# Side-chain swaps in a minibinder against a Listeria aldolase

The target is the bifunctional 4-hydroxy-2-oxoglutarate aldolase/2-dehydro-3-deoxy-phosphogluconate aldolase from Listeria.

Target sequence: MLTMEKDQLMAIIRDVAKEDIIPIVELLLEEGITTLEVSLSNETKGLACLEALSQHFSAKQLTIGAGTVVEKNQIQKVKQAGATFIITPGFEKSIVEECLKQDIAVFPGVFSPGEIMEGIQLGVEIFKVFPAGTLGPTYIKSLRGPFPNIHLMAVGGVDSGNIAEFKAAGCDSYAIGSELVPRGATKAMLNQIRENVKAFQR

Starting minibinder: EEDREEQQERFGRLLKEAMADPDSPEARAFLARYGGGRAPRFLRRQARRMIRLFRAAGFIPAEVERRFLRAFS

Computed backbone of the complex, before any changes:
């Protein structure tokens, strides 16, 4: 089963063209970010990036997942493109079940204890608390109490200025989008992306 | 063109702000823009879940919950 390490950052890639993704991910690897999700909001671009990444990098270098998976028919597509895990924007039992049937890890988006309990019963171990910034660290702390042994990944509204509050609230890992890799980023933005990563590492 | 999760993040923040100060001009503008069926289905579903969650957590009073649930029915 795929796992996330304590305090690990995951990069969320949104709307990046396949010709730009390799230099960007080489930079991310240099800075110590070894896990990423590629958003399927633009499915064609997302699948092209997944294919390019899986063909260029070994699984020992880079762990690649697909995000914004909202339909069952996307699961096989992202597996064939090289994704090893799936992240959903919300909890949909049928999608979680299908991921498990197809032997691909799934990190479902959750709001509530009920969704976490349902995911536990299905065998989910990593839960995306989304949108974390909106829910807030106080709520997430109360959510952590009943579930001391699950992995909570904070997603949405987490930046270098507030990430410590989410850690204190009991989050175990973090997926970061535009605050790390701007939406639509190109290889001309590598210096900006490097500085963004460094801001999280301080 | 906008990413679905980015829409969910922005919408969630605006809804939370509106519920925290429901008589503000910003809350009225939010409801005028997104209430009454004007928001996409996935955002309306998110709204209902978030409103009920905030009520159960004690962050908003019952009157605010009823008002906002009606707007996103």
């Amino acid at each position: 089963m795929l796992t996330m390490e304590k305090d690990q950052l995951m990069a969320i890639i949104r709307d990046v063209a396949k010709e730009d993704i390799i230099p960007i991910v080489e930079l991310l690897l240099e800075e110590g970010i070894t896990t990423l999700e590629v958003s399927l909001s633009n499915e064609t671009k997302g699948l092209a990036c997944l294919e390019a990444l899986s063909q260029h990098f070994s699984a020992k270098q880079l762990t690649i997942g697909a995000g914004t998976v909202v339909e069952k028919n996307q699961i096989q597509k992202v597996k064939q493109a090289g994704a090893t895990f799936i992240i959903t924007p919300g909890f949909e039992k049928s999608i979680v079940e299908e991921c498990l049937k197809q032997d691909i890890a799934v990190f479902p988006g959750v709001f509530s204890p009920g969704e976490i309990m349902e995911g536990i019963q299905l065998g989910v171990e990593i839960f995306k608390v989304f949108p974390a910034g909106t829910l807030g660290p106080t709520y997430i702390k109360s959510l952590r109490g009943p579930f001391p042994n699950i992995h909570l990944m904070a997603v949405g509204g987490v930046d270098s200025g507030n990430i410590a509050e989410f850690k204190a609230a009991g989050c175990d890992s973090y997926a970061i989008g535009s605050e790390l890799v701007p939406r639509g980023a190109t290889k001309a933005m590598l210096n900006q992306i490097r500085e963004n990563v460094k801001a999280f590492q301080r | 063109e906008e990413d679905r999760e980015e829409q969910q993040e922005r919408f969630g923040r605006l809804l939370k702000e509106a519920m925290a100060d429901p008589d503000s001009p910003e809350a009225r503008a939010f409801l005028a823009r997104y209430g009454g069926g004007r928001a996409p289905r996935f955002l309306r579903r998110q709204a209902r879940r978030m409103i009920r969650l905030f009520r159960a957590a004690g962050f908003i009073p019952a009157e605010v919950e009823r008002r906002f649930l009606r707007a996103f029915s």

All structures and binding changes described here are computed predictions, not experimental measurements.

## The N-terminus and target Arg14

The first mutant combines p.Asp3Ser and p.Glu6Ile. Asp3, in the binder's opening loop, forms a salt bridge with target Arg14 and hydrogen bonds with target Ser39 and Ser41. Glu6, on helix 1, pairs with target Arg14 and Arg183. Predicted binding is far weaker, and the starting design remains the current lead. The mutant cannot be placed reliably, but removing two carboxylates beside these arginines is a likely cause.

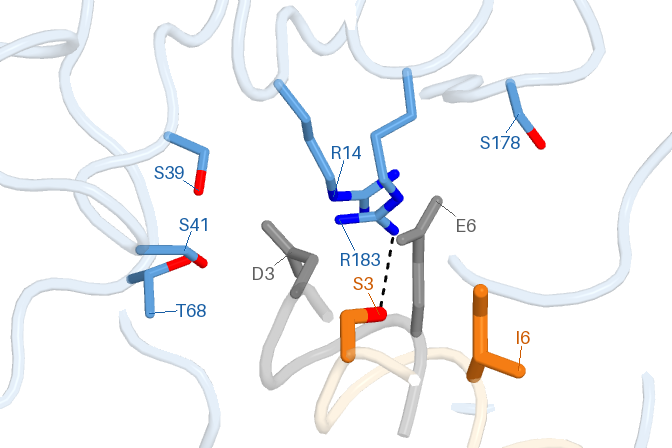
The swaps p.Asp3Ser and p.Glu6Ile near target Arg14, Ser39, Ser41 and Arg183, with old side chains gray, new ones orange and target residues blue. Dashes in these pictures mark polar contacts in a single prediction; a bond that most other predictions lack is treated as absent in the text.

The same two arginine-binding acids next undergo p.Asp3Asn and p.Glu6Phe. Predicted affinity decreases sharply, and no trustworthy complex emerges. Asparagine keeps roughly the shape of aspartate without its charge, which hints that charge matters, although the bulky Phe6 could be responsible by itself.

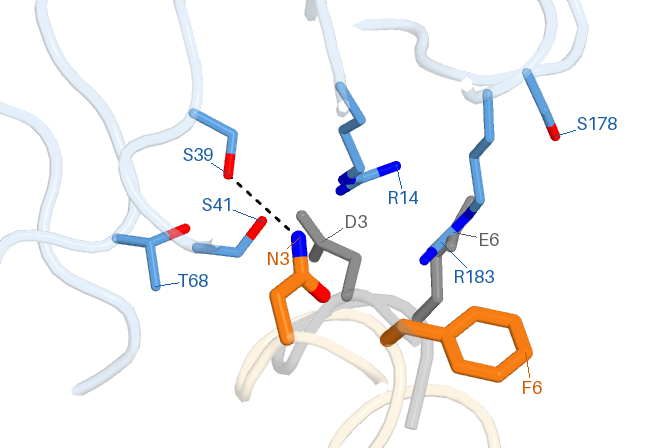
The swaps p.Asp3Asn and p.Glu6Phe beside target Arg14, Ser41 and Arg183.

## Around target Thr134 and the arginine pair

Further along helix 1, p.Gly12Asn adds a side chain where the binder only grazes target Thr134. Binding is predicted to be much weaker. The binder's placement is uncertain, so contacts offer no explanation; asparagine may be too large or too polar for the space.

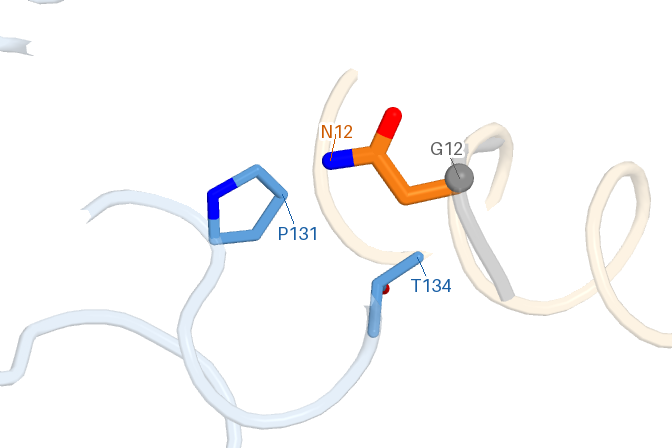
The swap p.Gly12Asn, overlaid on the earlier design's pose, near target Pro131 and Thr134.

On helix 3, p.Met50Ala shortens a methionine that rests against target Thr134. The result is a large decrease in predicted affinity, again without a dependable pose. A methyl group probably leaves empty a space that needs a longer hydrophobic side chain.

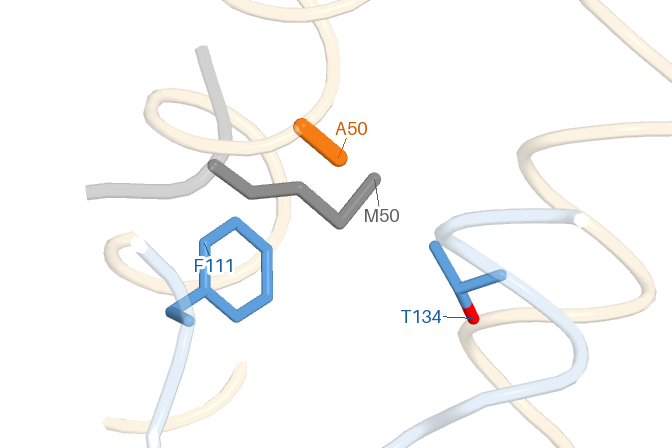
The swap p.Met50Ala with target Phe111 and Thr134.

With p.Glu6Gly, the binder residue bridging target Arg14 and Arg183 changes alone. Predicted binding is far weaker, and the binding mode is unresolved. This position is therefore sensitive even with Asp3 intact, perhaps because the salt bridges are needed, perhaps also because glycine destabilizes helices.

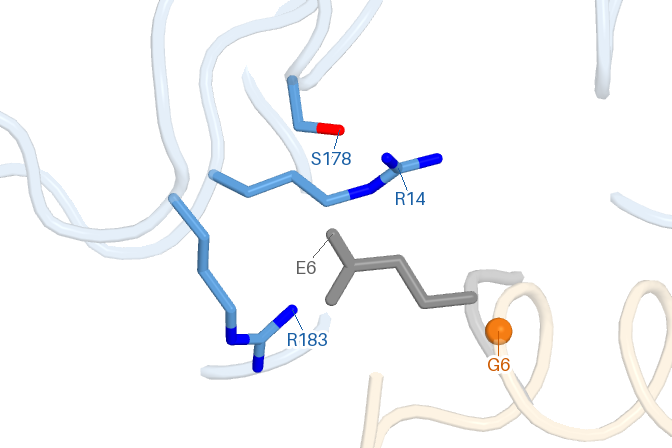
The swap p.Glu6Gly near target Arg14, Ser178 and Arg183.

## The aromatic surfaces at target Phe130, Tyr139 and Phe111

The next mutant pairs p.Gln8Met with p.Phe59Trp. Gln8 on helix 1 lies against target Phe130, and Phe59, in a binder loop, against target Tyr139. Predicted affinity increases, making this the current lead. Met8 reaches target Pro89 as well as Phe130, while Trp59 keeps the tyrosine contact. Elsewhere, binder Glu9 gains a hydrogen bond to the backbone of target Gly157, and binder Met50 leaves target Thr134. Methionine plausibly suits the nonpolar rings better than an amide does, but either swap could supply the gain.

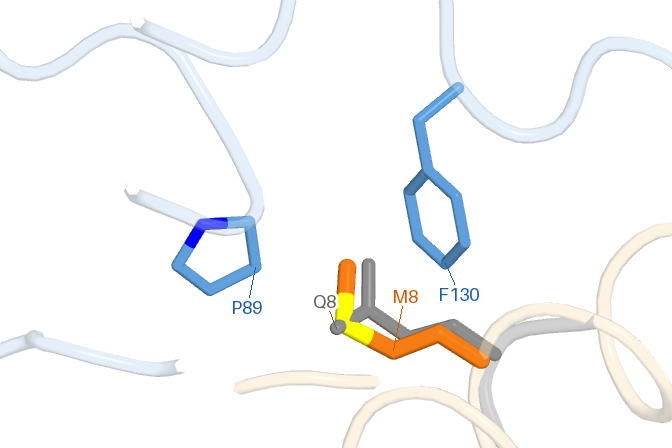
The swap p.Gln8Met beside target Pro89 and Phe130.

On that background, p.Gln46Phe replaces a helix 3 glutamine that now only brushes target Phe111 and Pro131. Predicted binding is stronger, and the swap is carried forward. Phe46 settles against both residues, and binder Arg49 picks up a hydrogen bond to the backbone of target Phe91. The ring likely covers a hydrophobic patch that glutamine used poorly.

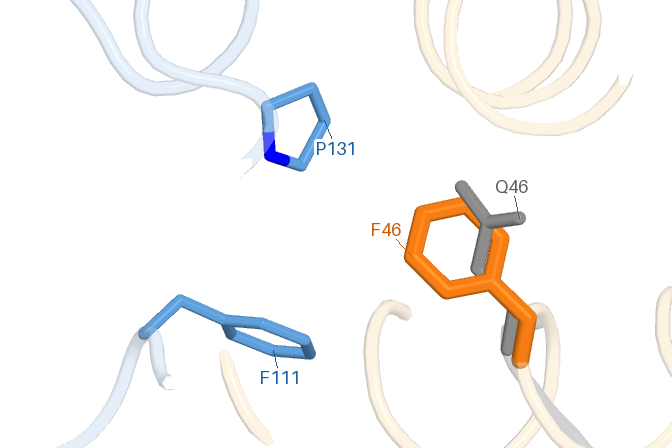
The swap p.Gln46Phe with target Phe111 and Pro131.

Next come p.Gly12Ala, at the glycine skimming target Thr134, and p.Met50Leu, at a methionine that by now leans on target Phe111. Predicted affinity increases, and both swaps join the current lead. Ala12 makes fuller contact with the threonine, and Leu50 stays on the phenylalanine. Binder Trp59 adds target Leu135, while binder Arg49 trades its links to target Phe91 and Glu92 for a salt bridge with Glu115. Alanine may fit where asparagine could not, and leucine retains bulk that alanine lacked at position 50, but their contributions are not separated.

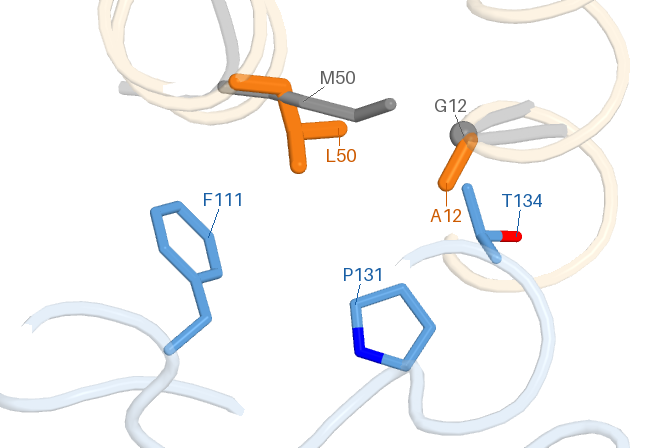
The swaps p.Gly12Ala and p.Met50Leu near target Phe111, Pro131 and Thr134.

## Helix 3 and the edges of the interface

In the following mutant, p.Arg45Ser removes the binder's partner for target Glu92, and p.Leu50Met restores methionine against target Phe111. Predicted binding is essentially unchanged, so neither is kept. Ser45 finds no lasting contact, and Met50 meets the same ring as leucine. Unless the effects cancel, the salt bridge seems dispensable and either hydrophobic residue serves.

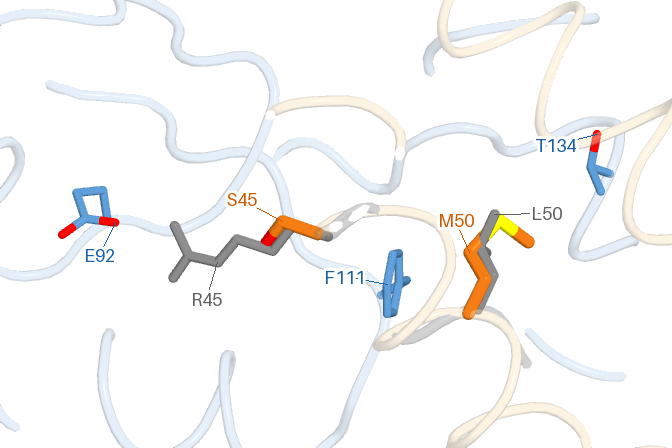
The swaps p.Arg45Ser and p.Leu50Met with target Glu92, Phe111 and Thr134.

Two basic binder residues change in p.Lys16Glu and p.Arg49Lys. Lys16, on helix 1, touches target Thr134 and hydrogen-bonds to its backbone; Arg49, on helix 3, lies along target Phe111 and pairs with Glu115. Predicted affinity decreases. Both replacements keep their packing but lose the polar interaction, and binder Trp59 slips off target Leu135. Glutamate cannot donate a hydrogen bond as lysine does, and lysine has less reach than arginine, so either swap might account for the loss.

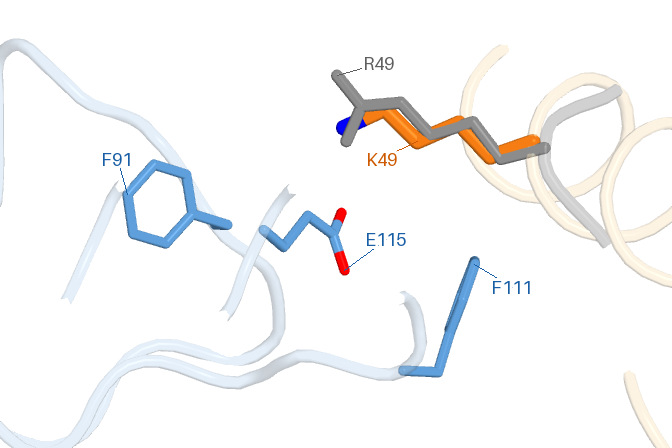
The swap p.Arg49Lys near target Phe91, Phe111 and Glu115.

Another mutant joins p.Arg13Leu, at a helix 1 residue in glancing contact with target Thr134, to p.Arg49Tyr, at the partner of target Phe111 and Glu115. Predicted binding becomes much weaker. Leu13 remains peripheral, Tyr49 keeps the ring contact without the salt bridge, and binder Glu9 newly touches target Pro131. The missing charge pair may contribute, though the contacts do not explain so large a drop.

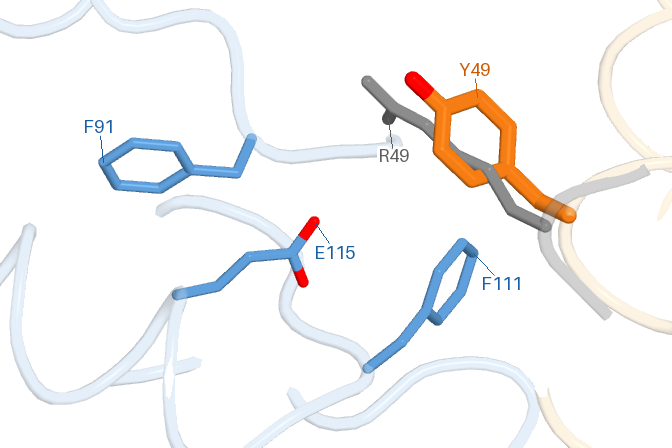
The swap p.Arg49Tyr beside target Phe91, Phe111 and Glu115.

The pair p.Glu1Gln and p.Leu53Phe alters the binder's first residue, which scarcely reaches target Asp15 and Arg183, and a helix 3 leucine seated against target Phe111 and Tyr139. Predicted affinity stays about level, and the current lead is retained. Gln1 makes a backbone hydrogen bond to target Arg183, and Phe53 adds target Ser112 and Leu135, but binder Arg49 loses its contact with target Phe111. These gains and losses may offset each other.

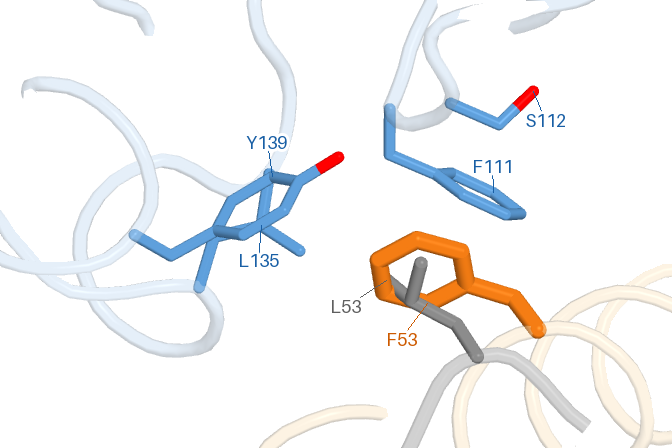
The swap p.Leu53Phe among target Phe111, Ser112, Leu135 and Tyr139.

## Polar contacts at target Ser41, Glu115 and Thr134

On helix 1, p.Arg4Trp replaces a residue that contacts target Thr68 and Val70 and makes a backbone hydrogen bond to Ser41. It comes with p.Leu50Met, facing target Phe111. Predicted binding is weaker. Trp4 keeps the hydrogen bond and lies against target Ser41 and Thr68 but leaves Val70, while binder Arg45 and Trp59 lose target Glu92 and Leu135, respectively. Met50 holds its contact and seemed tolerated earlier, so suspicion falls on the rigid indole, without proof.

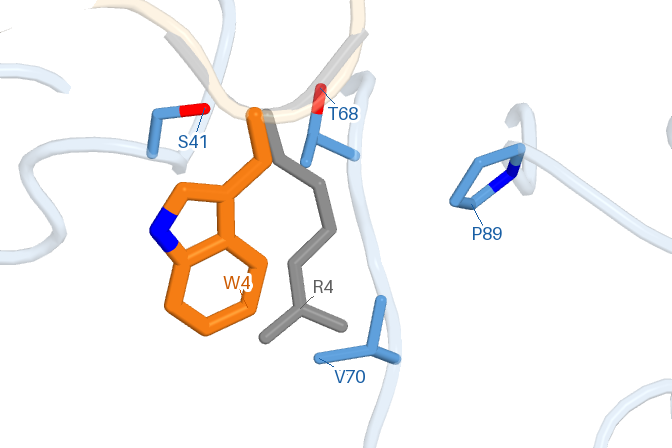
The swap p.Arg4Trp near target Ser41, Thr68, Val70 and Pro89.

With p.Lys16His and p.Arg49Glu, the changes again fall on the binder's hydrogen-bond donor to target Thr134 and its salt-bridge partner for target Glu115. The model gives a decrease in affinity. His16 touches the threonine without bonding to it. Glu49 still meets target Phe111 but brings a negative charge close to Glu115. Both the lost bonds and the repulsion could contribute.

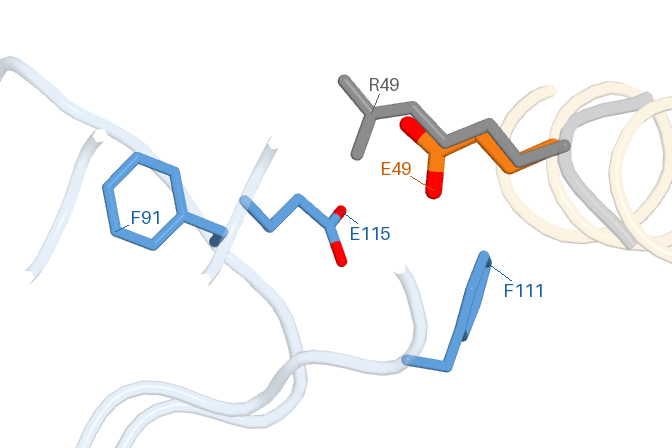
The swap p.Arg49Glu with target Phe91, Phe111 and Glu115.

The swaps p.Asp3Ala and p.Lys16Leu put nonpolar groups where the binder's aspartate engages target Arg14, Ser39 and Ser41 and its lysine engages target Thr134. Predicted affinity decreases steeply. Both new residues make only faint contact, and binder Arg4 comes away from target Thr68. Removing polar anchors at two separate sites probably loosens helix 1 on the target.

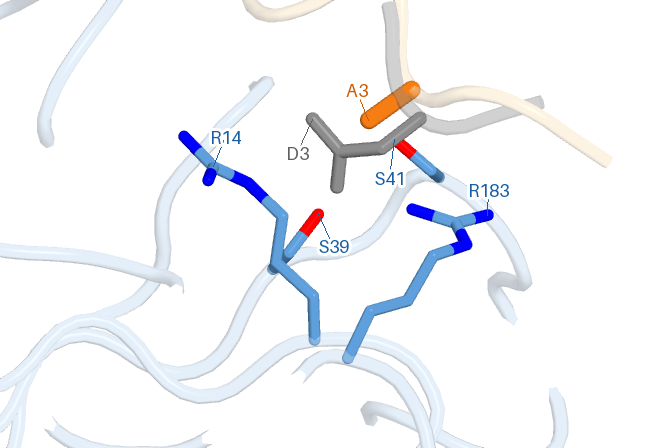
The swap p.Asp3Ala beside target Arg14, Ser39, Ser41 and Arg183.

In p.Asp3Gln and p.Glu6Asn, amides replace the binder's acids at target Arg14 and Arg183. Predicted binding is far weaker. Gln3 hydrogen-bonds to target Arg14, Ser39 and Thr68, but Asn6 hardly reaches either arginine, and binder Arg4 loses its hold on target Ser41 and Thr68. Neutral hydrogen bonds appear to be a poor substitute for these salt bridges.

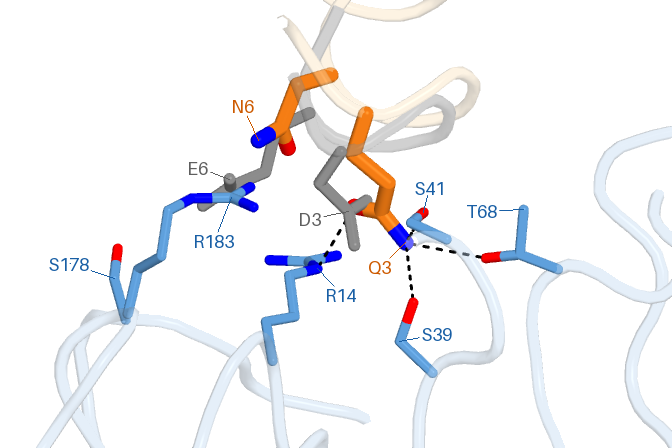
The swaps p.Asp3Gln and p.Glu6Asn near target Arg14, Ser39, Thr68 and Arg183.

## The whole interface

The best design carries p.Gln8Met, p.Gly12Ala, p.Gln46Phe, p.Met50Leu and p.Phe59Trp. Its predicted binding is far stronger than that of the start, and its interface is modelled with confidence.

Final minibinder: EEDREEQMERFARLLKEAMADPDSPEARAFLARYGGGRAPRFLRRFARRLIRLFRAAGWIPAEVERRFLRAFS

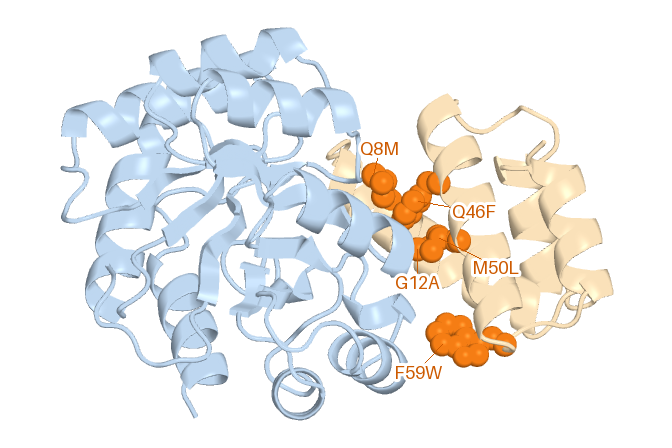
The final complex, with the target pale blue, the binder pale orange and side chains that differ from the start as orange spheres.

The predictions favor an acidic anchor followed by hydrophobic packing. Binder Asp3 and Glu6 should stay negatively charged against the target's arginines: every mutant altering either has much weaker predicted binding, although only position 6 is tested alone. Binder Glu5 and Glu9 also engage the target but are never varied.

For packing, the clearest preference is phenylalanine at binder position 46, over target Phe111 and Pro131. Position 50 appears to need the bulk of leucine or methionine, and position 12 a small residue such as alanine. Met8 against target Pro89 and Phe130 and Trp59 against target Leu135 and Tyr139 are favored as a pair.

On the evidence of paired swaps, the predictions also favor keeping binder Arg4 by target Thr68 and Val70, binder Lys16 at the backbone of target Thr134, and binder Arg49 opposite target Glu115. Binder positions 1, 45 and 53 look more forgiving. The changes to avoid are neutralizing the acidic anchor, placing asparagine at 12, trimming 50 to alanine and giving up the polar interactions at 16 and 49.